Engineer: The target is a DUF2262 domain-containing protein from Bacillota: MNLRYVKGSYIDEIPVEGRPVLFVLEGLEEGRCKEAKTYSEAVWEWILSHRLRVMAHAPLLAKFKNERWRNDGEPEITADQIRAYLERINSVYVTYNGDFDVFFATNEIFGDYAIVITMSRDYQFKGLRLL

The starting binder is an antibody Fv: VH: DVQLQESGPSLVKPSQTLSLTCSVTGDSVTNDFWSWIRKFPGNRLEYMGYVALDGYTAYNPSLKSRISITRDTSKNQYYLDLNSVTTEDTATYYCANDHLDYWGQGTLVTVSA VL: DIVLTQSPATLSVTPGNSVSLSCRASQSIFNFLHWYQQKSHESPRLLIKFANQLESGIPSRFSGSGSGTDFTLSINSVETEDFGMYFCQQSRTELYTFGGGTKLEIK

Predicted structure:
């Protein structure tokens, strides 16, 4: 990672399969670049190495989409189709020693909203939302 | 809180399938990842694999096509099937949750002719 | 595969003395290292998670340190209930691996 401190946050754009993923670390003061780098690399490596744990809630999202977010005439969506959106990370927002959020673009399946998966600092699932 | 308990045969013949059940109480099997771990004679632990809350699985490559981990959400149980066993599969088998902070008591399975 | 090497294999100690157990990883595992105790005829018990975080209900005489490749479990003033096997486990990869264990026994 090559984090830069910008307006209160450490920020990098990480190329993944030729596309940038925005990575933001908050809650760590300026001038602590080594700590920011070490912490952020651990979180990022965990996300890459544990994709099934990040994507595990696809069935819940499919159920929610089909029951509460379907337009008239729209076909039902499967959990596998939701998982396809969850394979492509758009951005990651991390609080130092706190929760982190992984954002996924949905290509308008939930309007202009992104899928957000929140994980604890202990890498446990805390929730999902549309934002 | 969460409790796990293994059940199944204690003796299996070579070439047969080892089948174990883990009964989960205090949580739903759909709420976590659920693991199987085994401990060989001589105190070597091996992580065998897991079933995710969405039903996906991941298996230790050393077990490849021999292993299957499944679940039954109506019974709140998950299962281990290990095919074509040999005496080298003799071990104490444990079920556990994702972060390995809850373990079953373990069940010794002996593979012997 | 990430190999975890524990040393020593056996550690003899008189109750009241302090000990340190080593776990080395074949490559960096950041802080994704966890320590377990297993007494005879019991299942493993989580002691320390993420290198240095004491699990709820574990006595404060247990502590963990290290990051990257070198990790240490320390037991300050060993008690008779502490004898048994100690294992380290890594969770950097999707499929976990364990160290070979250290047997803590009475001197």
């Amino acid at each position: 990672m090559n984090l830069r401190y910008v307006k209160g946050s450490y920020i990098d754009e990480i190329p993944v399969e030729g596309r940038p993923v925005l990575f933001v670390l908050e809650g760590l003061e300026e001038g602590r670049c080594k700590e920011a780098k070490t912490y952020s690399e651990a979180v990022w490596e965990w996300i890459l190495s544990h994709r099934l744990r990040v994507m595990a809630h696809a069935p819940l999202l499919a159920k929610f989409k089909n029951e509460r977010w379907r337009n008239d005439g729209e076909p039902e969506i499967t959990a596998d189709q939701i998982r396809a959106y969850l394979e492509r990370i758009n951005s990651v927002y991390v609080t130092y020693n706190g929760d982190f959020d992984v954002f996924f673009a949905t290509n308008e399946i939930f309007g202009d909203y992104a899928i957000v998966i929140t994980m604890s600092r202990d890498y446990q699932f805390k929730g999902l939302r549309l934002l | 809180d969460v409790q796990l308990q293994e059940s199944g045969p204690s003796l299996v013949k070579p070439s047969q399938t080892l089948s174990l059940t883990c009964s989960v109480t205090g949580d739903s099997v759909t709420n976590d990842f659920w693991s199987w771990i085994r401990k060989f004679p001589g105190n070597r632990l091996e992580y065998m694999g897991y079933v995710a809350l969405d039903g996906y699985t991941a298996y230790n490559p050393s077990l490849k096509s021999r292993i299957s981990i499944t679940r039954d959400t109506s019974k709140n149980q998950y299962y281990l099937d290990l095919n074509s066993v040999t005496t080298e599969d003799t071990a104490t088998y444990y079920c556990a949750n994702d972060h390995l902070d809850y373990w079953g008591q373990g069940t010794l399975v002996t593979v012997s002719a | 595969d990430i190999v975890l090497t524990q040393s020593p294999a056996t550690l003899s100690v008189t109750p009241g003395n302090s000990v340190s157990l080593s776990c080395r990883a074949s490559q960096s595992i950041f802080n994704f290292l966890h320590w377990y105790q297993q007494k005879s005829h019991e299942s493993p018990r989580l002691l320390i998670k993420f290198a240095n975080q004491l699990e709820s209900g574990i006595p404060s005489r247990f502590s963990g340190s290290g990051s990257g490749t070198d990790f240490t479990l320390s037991i300050n003033s060993v008690e008779t209930e502490d004898f048994g096997m100690y294992f380290c486990q890594q969770s950097r990869t999707e499929l976990y691996t364990f160290g070979g264990g250290t047997k803590l026994e009475i001197k």

Where do they meet?

Analyst: Mainly on the target's helical residues between E41 and P59, plus R83 and the loop around D122. Every structure and outcome here is computed, not measured. Numbering runs sequentially along each chain. Binder residues are labelled heavy or light; the rest are the target's.

Engineer: Can I order light F32Y+T93Q without risking binding?

Analyst: No, predicted binding drops sharply. Light F32, in CDR-L1, rests against A42, W46 and Y123, while light T93, in CDR-L3, makes a backbone hydrogen bond to H50. The mutant has no reliable pose, and either mutation could be responsible.

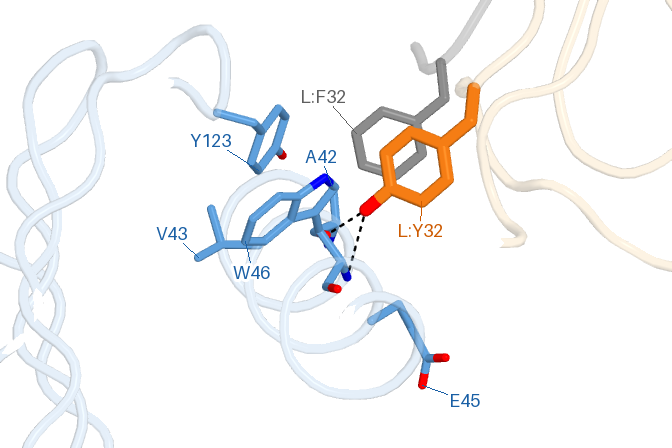
Light F32Y near target A42, W46 and Y123, with the old side chain gray, the new orange and the target blue. Each close-up shows one of several predicted models, with close polar atoms joined by dashes; the text follows the consensus of the predictions, so the two can differ.

Engineer: Is heavy H99Y an improvement?

Analyst: No, it is a large predicted step backward. The CDR-H3 histidine lies against Q124. Tyrosine may be too bulky, though no dependable pose shows this.

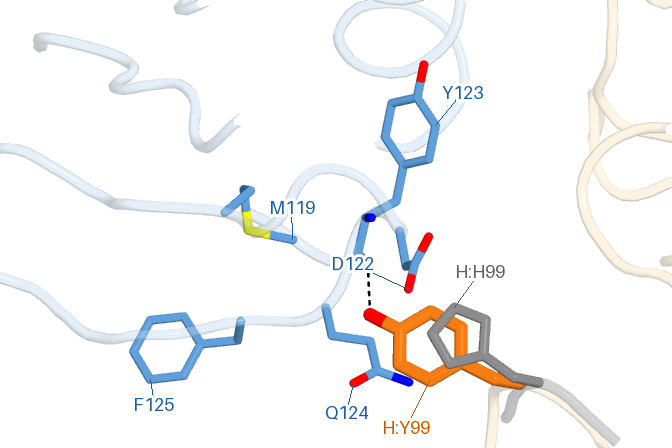
Heavy H99Y near target Y123, Q124 and F125.

Engineer: Should light F50D bind more strongly?

Analyst: No, much more weakly in the model, with an uncertain pose. This CDR-L2 ring covers D122 and Y123. Aspartate probably sacrifices that packing while putting one acid beside another.

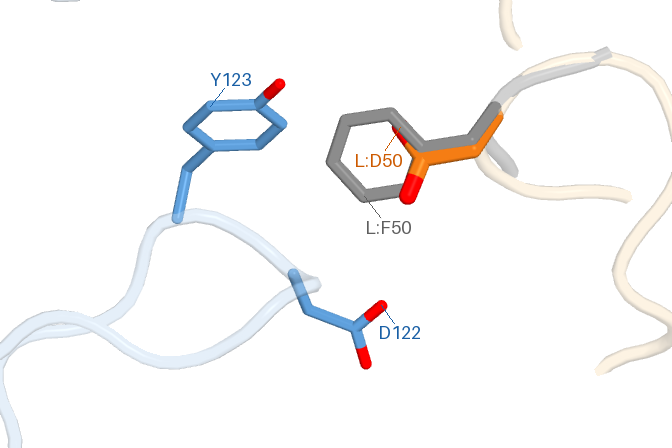
Light F50D, overlaid on the lead's pose, near target D122 and Y123.

Engineer: Does light F30V help or hurt?

Analyst: It hurts predicted binding badly. The CDR-L1 phenylalanine spans E41, A42 and E45. Valine may be too short, but the mutant cannot be placed reliably.

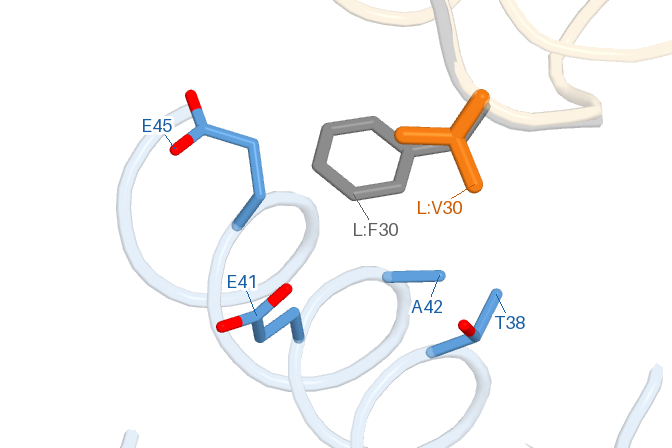
Light F30V, overlaid on the lead's pose, near target E41, A42 and E45.

Engineer: Is light F32Y+F50R safe to order?

Analyst: No, expect far weaker binding. Both original rings touch Y123. Arginine could in principle pair with D122, but no convincing pose emerges, and the mutations' effects are inseparable.

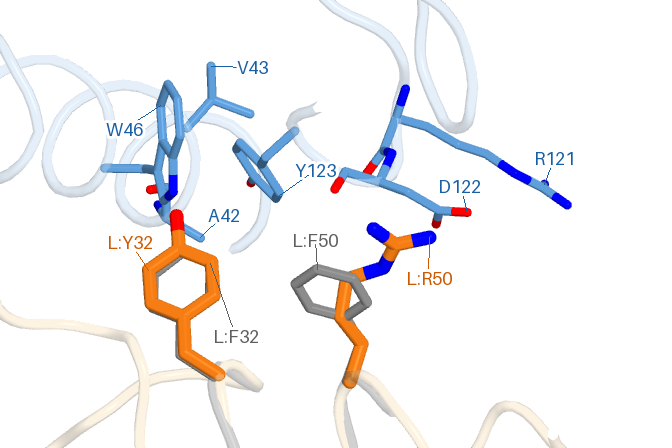
Light F32Y+F50R, overlaid on the lead's pose, near target W46, D122 and Y123.

Engineer: Does heavy Y56R + light Q53D improve on the current lead?

Analyst: Yes, the predicted gain is large, and it becomes the current lead. In CDR-H2, heavy Y56 hydrogen-bonds to D80 and R83; arginine gives that up, keeps leaning on R83 and reaches L52. In CDR-L2, light Q53 only grazes D122, and aspartate stays nearby. Both new residues approach like charges, so these contacts explain little, and neither mutation can take the credit.

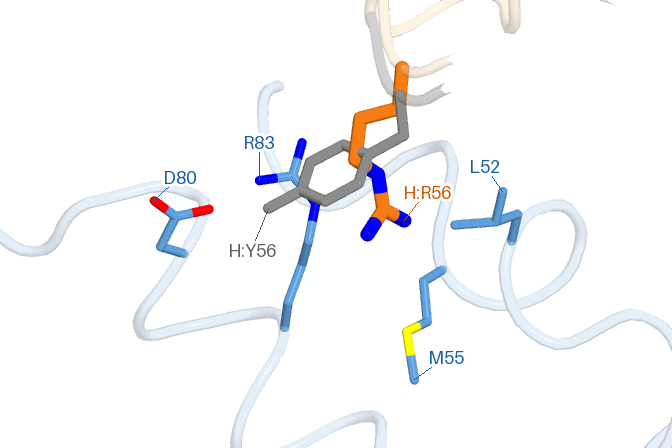
Heavy Y56R near target L52, D80 and R83.

Engineer: Would heavy D54F + light F50Y bind more tightly?

Analyst: No, modelled binding is far weaker. Heavy F54, in CDR-H2, still touches A56 and P59 but lacks the aspartate's salt bridge to R83. Light Y50 keeps its packing and adds a hydrogen bond to the D122 backbone. The lost bridge is a plausible cause, though not isolated.

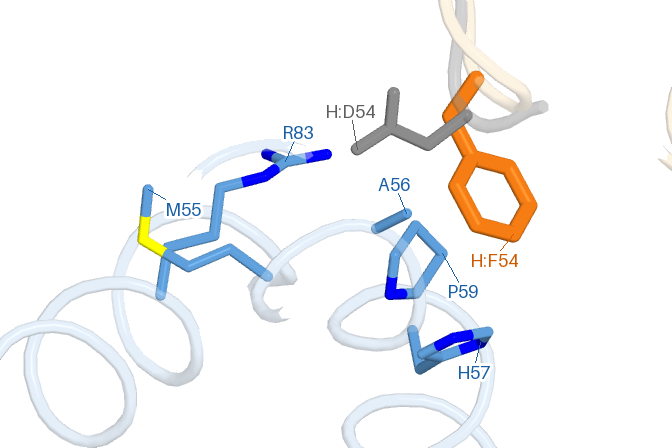
Heavy D54F near target A56, P59 and R83.

Engineer: Does heavy D98G help or hurt?

Analyst: It hurts greatly in the prediction, leaving no trustworthy pose. This CDR-H3 aspartate lies against R53 and pairs with its charge. Glycine offers no side chain and may loosen the loop.

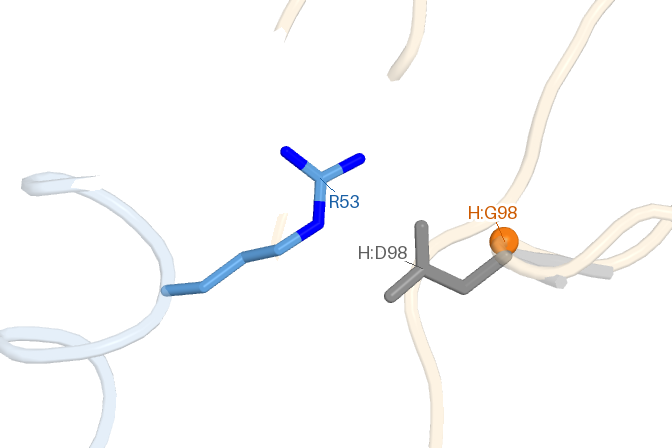
Heavy D98G, overlaid on the lead's pose, near target R53.

Engineer: Can I safely order heavy Y50D+D54Q?

Analyst: No, predicted binding falls steeply. In CDR-H2, heavy Y50 touches L52 and heavy D54 pairs with R83. A charge beside leucine or a neutralized acid could each be costly, but the pose is too uncertain to tell.

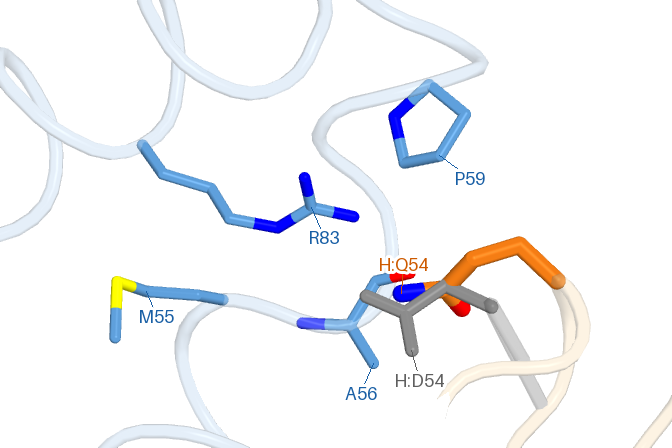
Heavy D54Q near target A56, P59 and R83.

Engineer: Is light F32L+F50Y an improvement?

Analyst: No, it is predicted to be roughly equal, so the current lead stays. Leucine keeps W46 and Y123 but loses A42. Tyrosine again bonds to the D122 backbone, and light E94, in CDR-L3, gains a backbone hydrogen bond to R53. Gains and losses may cancel.

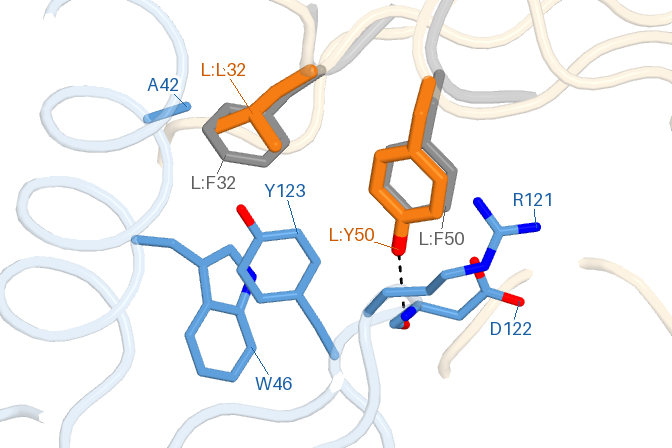
Light F32L+F50Y near target W46, D122 and Y123.

Engineer: Should light S91A bind more strongly?

Analyst: No, the model has it binding more weakly. This CDR-L3 position keeps its backbone hydrogen bond to H50, so the contacts don't explain the loss. Perhaps the serine hydroxyl supports the loop.

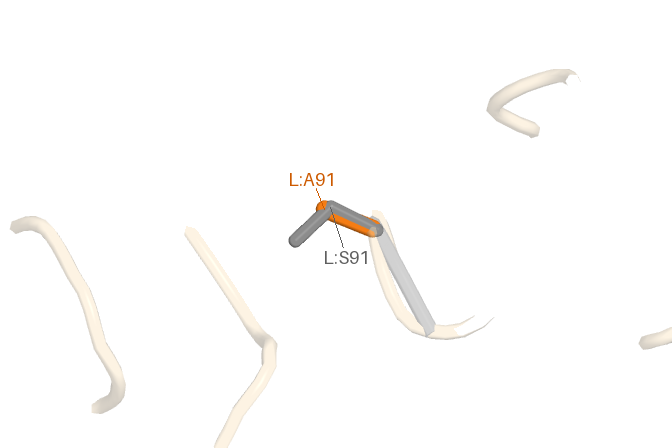
Light S91A, with no target residue close enough to draw.

Engineer: Does heavy Y50W help or hurt?

Analyst: It helps predicted binding and becomes the current lead. Tryptophan touches L52 as tyrosine does, while heavy F33 and heavy R56 lose that contact. Light E94 gains a salt bridge to R53 and a hydrogen bond to the L52 backbone, which may account for the benefit.

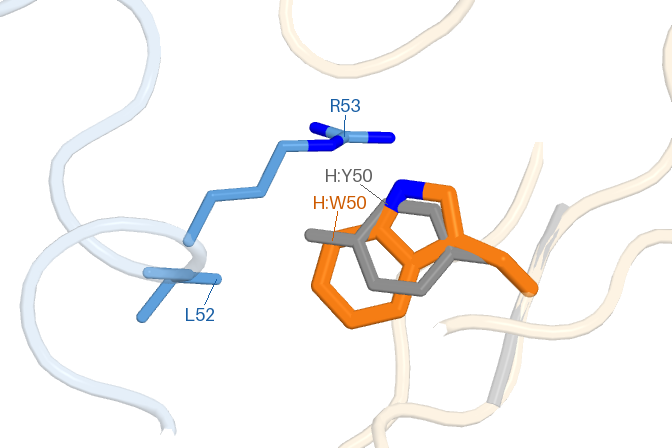
Heavy Y50W near target L52 and R53.

Engineer: Can I order heavy W50L without losing ground?

Analyst: Yes, binding should improve in the model, making this the current lead. Leucine only brushes L52 and R53, but heavy F33 and heavy R56 regain L52, and light E94 keeps its bonds. Leaving room for neighbors seems to matter more here than direct contact.

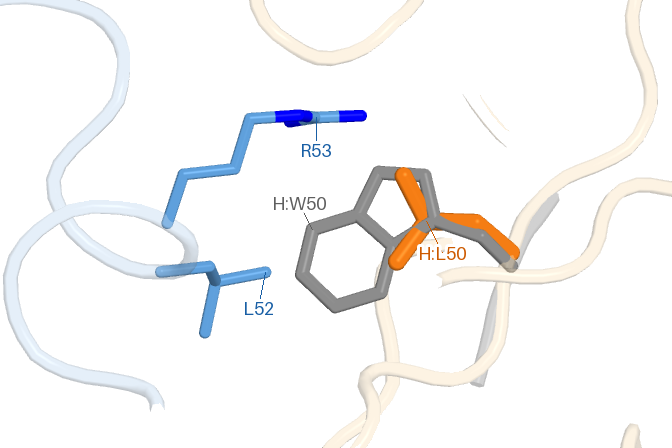
Heavy W50L near target L52 and R53.

Engineer: Does heavy D98L improve on that?

Analyst: No, it is a predicted step backward. Leucine rests against R53 but cannot replace the salt bridge. Light E94 also loses its bridge to R53, and heavy L53, in CDR-H2, leaves H57. Together with the glycine mutant, this suggests the charge matters.

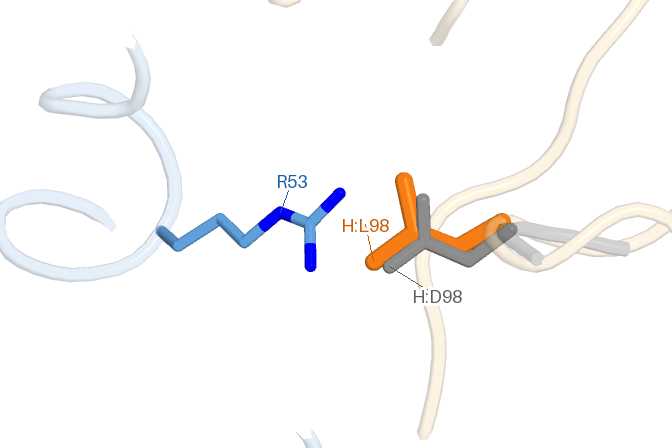
Heavy D98L near target R53.

Engineer: Would light F32Y+R92K bind more strongly?

Analyst: No, far more weakly by prediction. Tyrosine keeps the ring's packing and adds hydrogen bonds to Y123 and the A42 backbone. In CDR-L3, lysine retains the arginine's backbone bond to S49 but loses its salt bridge to E45. Either mutation could be costly.

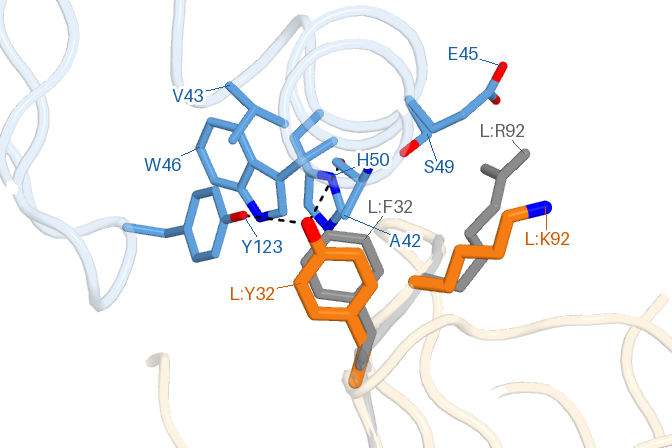
Light F32Y+R92K near target A42, E45, S49 and Y123.

Engineer: Does light F32Y alone help or hurt?

Analyst: It hurts predicted binding severely, despite the same packing and added hydrogen bonds. The contacts don't show why; burying a hydroxyl may cost more than those bonds repay. This mutation could therefore explain the earlier losses that include it, leaving its partners' effects unknown.

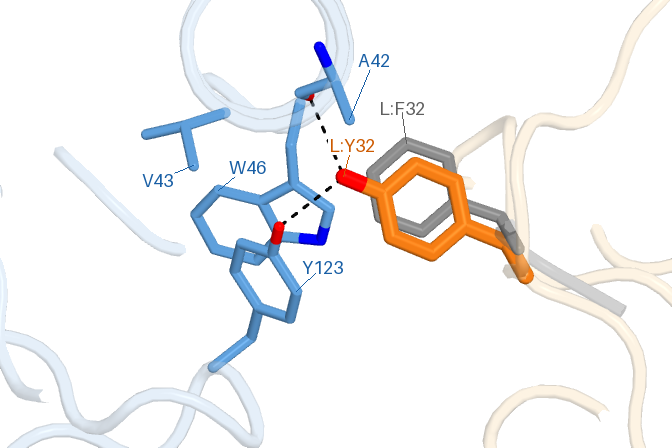
Light F32Y near target A42, W46 and Y123.

Engineer: Is heavy F33E safe to order?

Analyst: No, expect weaker binding. This CDR-H1 ring covers L52, R53 and A56, whereas glutamate touches only R53, without a salt bridge. Heavy L50 and heavy A52 pick up L52, and heavy D98 leans on R53, but heavy L53 loses H57. The patch seems to prefer a broad nonpolar face.

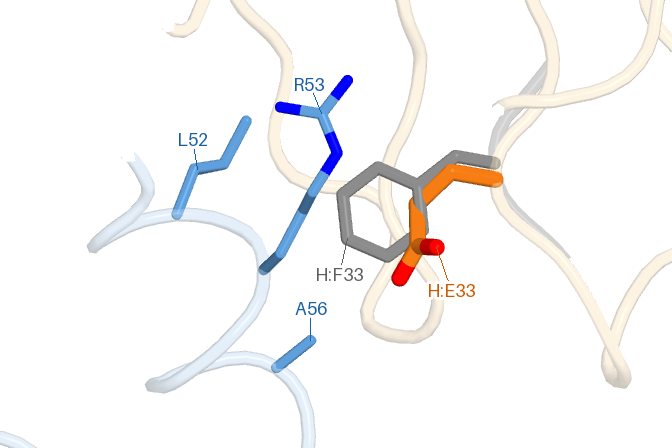
Heavy F33E near target L52, R53 and A56.

Engineer: Which design comes out best?

Analyst: The one carrying heavy Y50L+Y56R and light Q53D. It has a confidently modelled interface and is predicted to bind far better than the start: VH: DVQLQESGPSLVKPSQTLSLTCSVTGDSVTNDFWSWIRKFPGNRLEYMGLVALDGRTAYNPSLKSRISITRDTSKNQYYLDLNSVTTEDTATYYCANDHLDYWGQGTLVTVSA VL: DIVLTQSPATLSVTPGNSVSLSCRASQSIFNFLHWYQQKSHESPRLLIKFANDLESGIPSRFSGSGSGTDFTLSINSVETEDFGMYFCQQSRTELYTFGGGTKLEIK

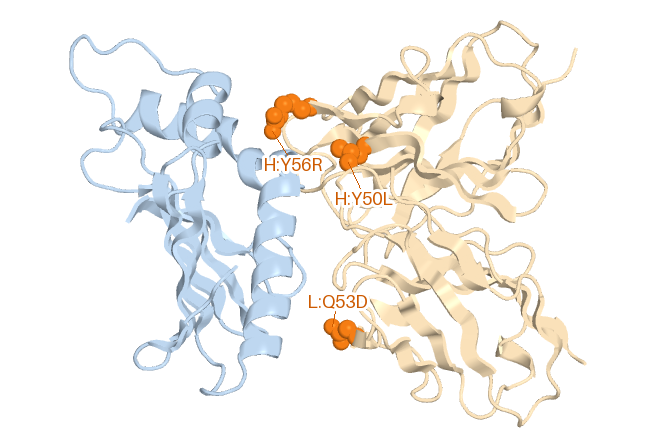
The final complex, with the target pale blue, the binder pale orange and the side chains differing from the start as orange spheres.

Engineer: So what does this target want?

Analyst: The predictions favor nonpolar packing flanked by charge pairs. Keep phenylalanine at heavy 33 over L52 and A56, at light 30 along E41 to E45, and at light 32 against W46 and Y123. Light 50 seems to suit an aromatic ring over D122 and Y123, while heavy 50 does best with leucine.

They also favor acids at heavy 98 and light 94 facing R53 and, less certainly, at heavy 54 facing R83. Light R92 pairs with E45, and framework light K49 with D122. Keep heavy R56 and light D53 together; in the final model the latter forms a salt bridge to R121.

They disfavor tyrosine at light 32 or heavy 99, shrinking light F30 or light S91, removing the charge at heavy 98, and placing acids at heavy 33 or light 50. An extra hydrogen bond alone does not promise better predicted binding.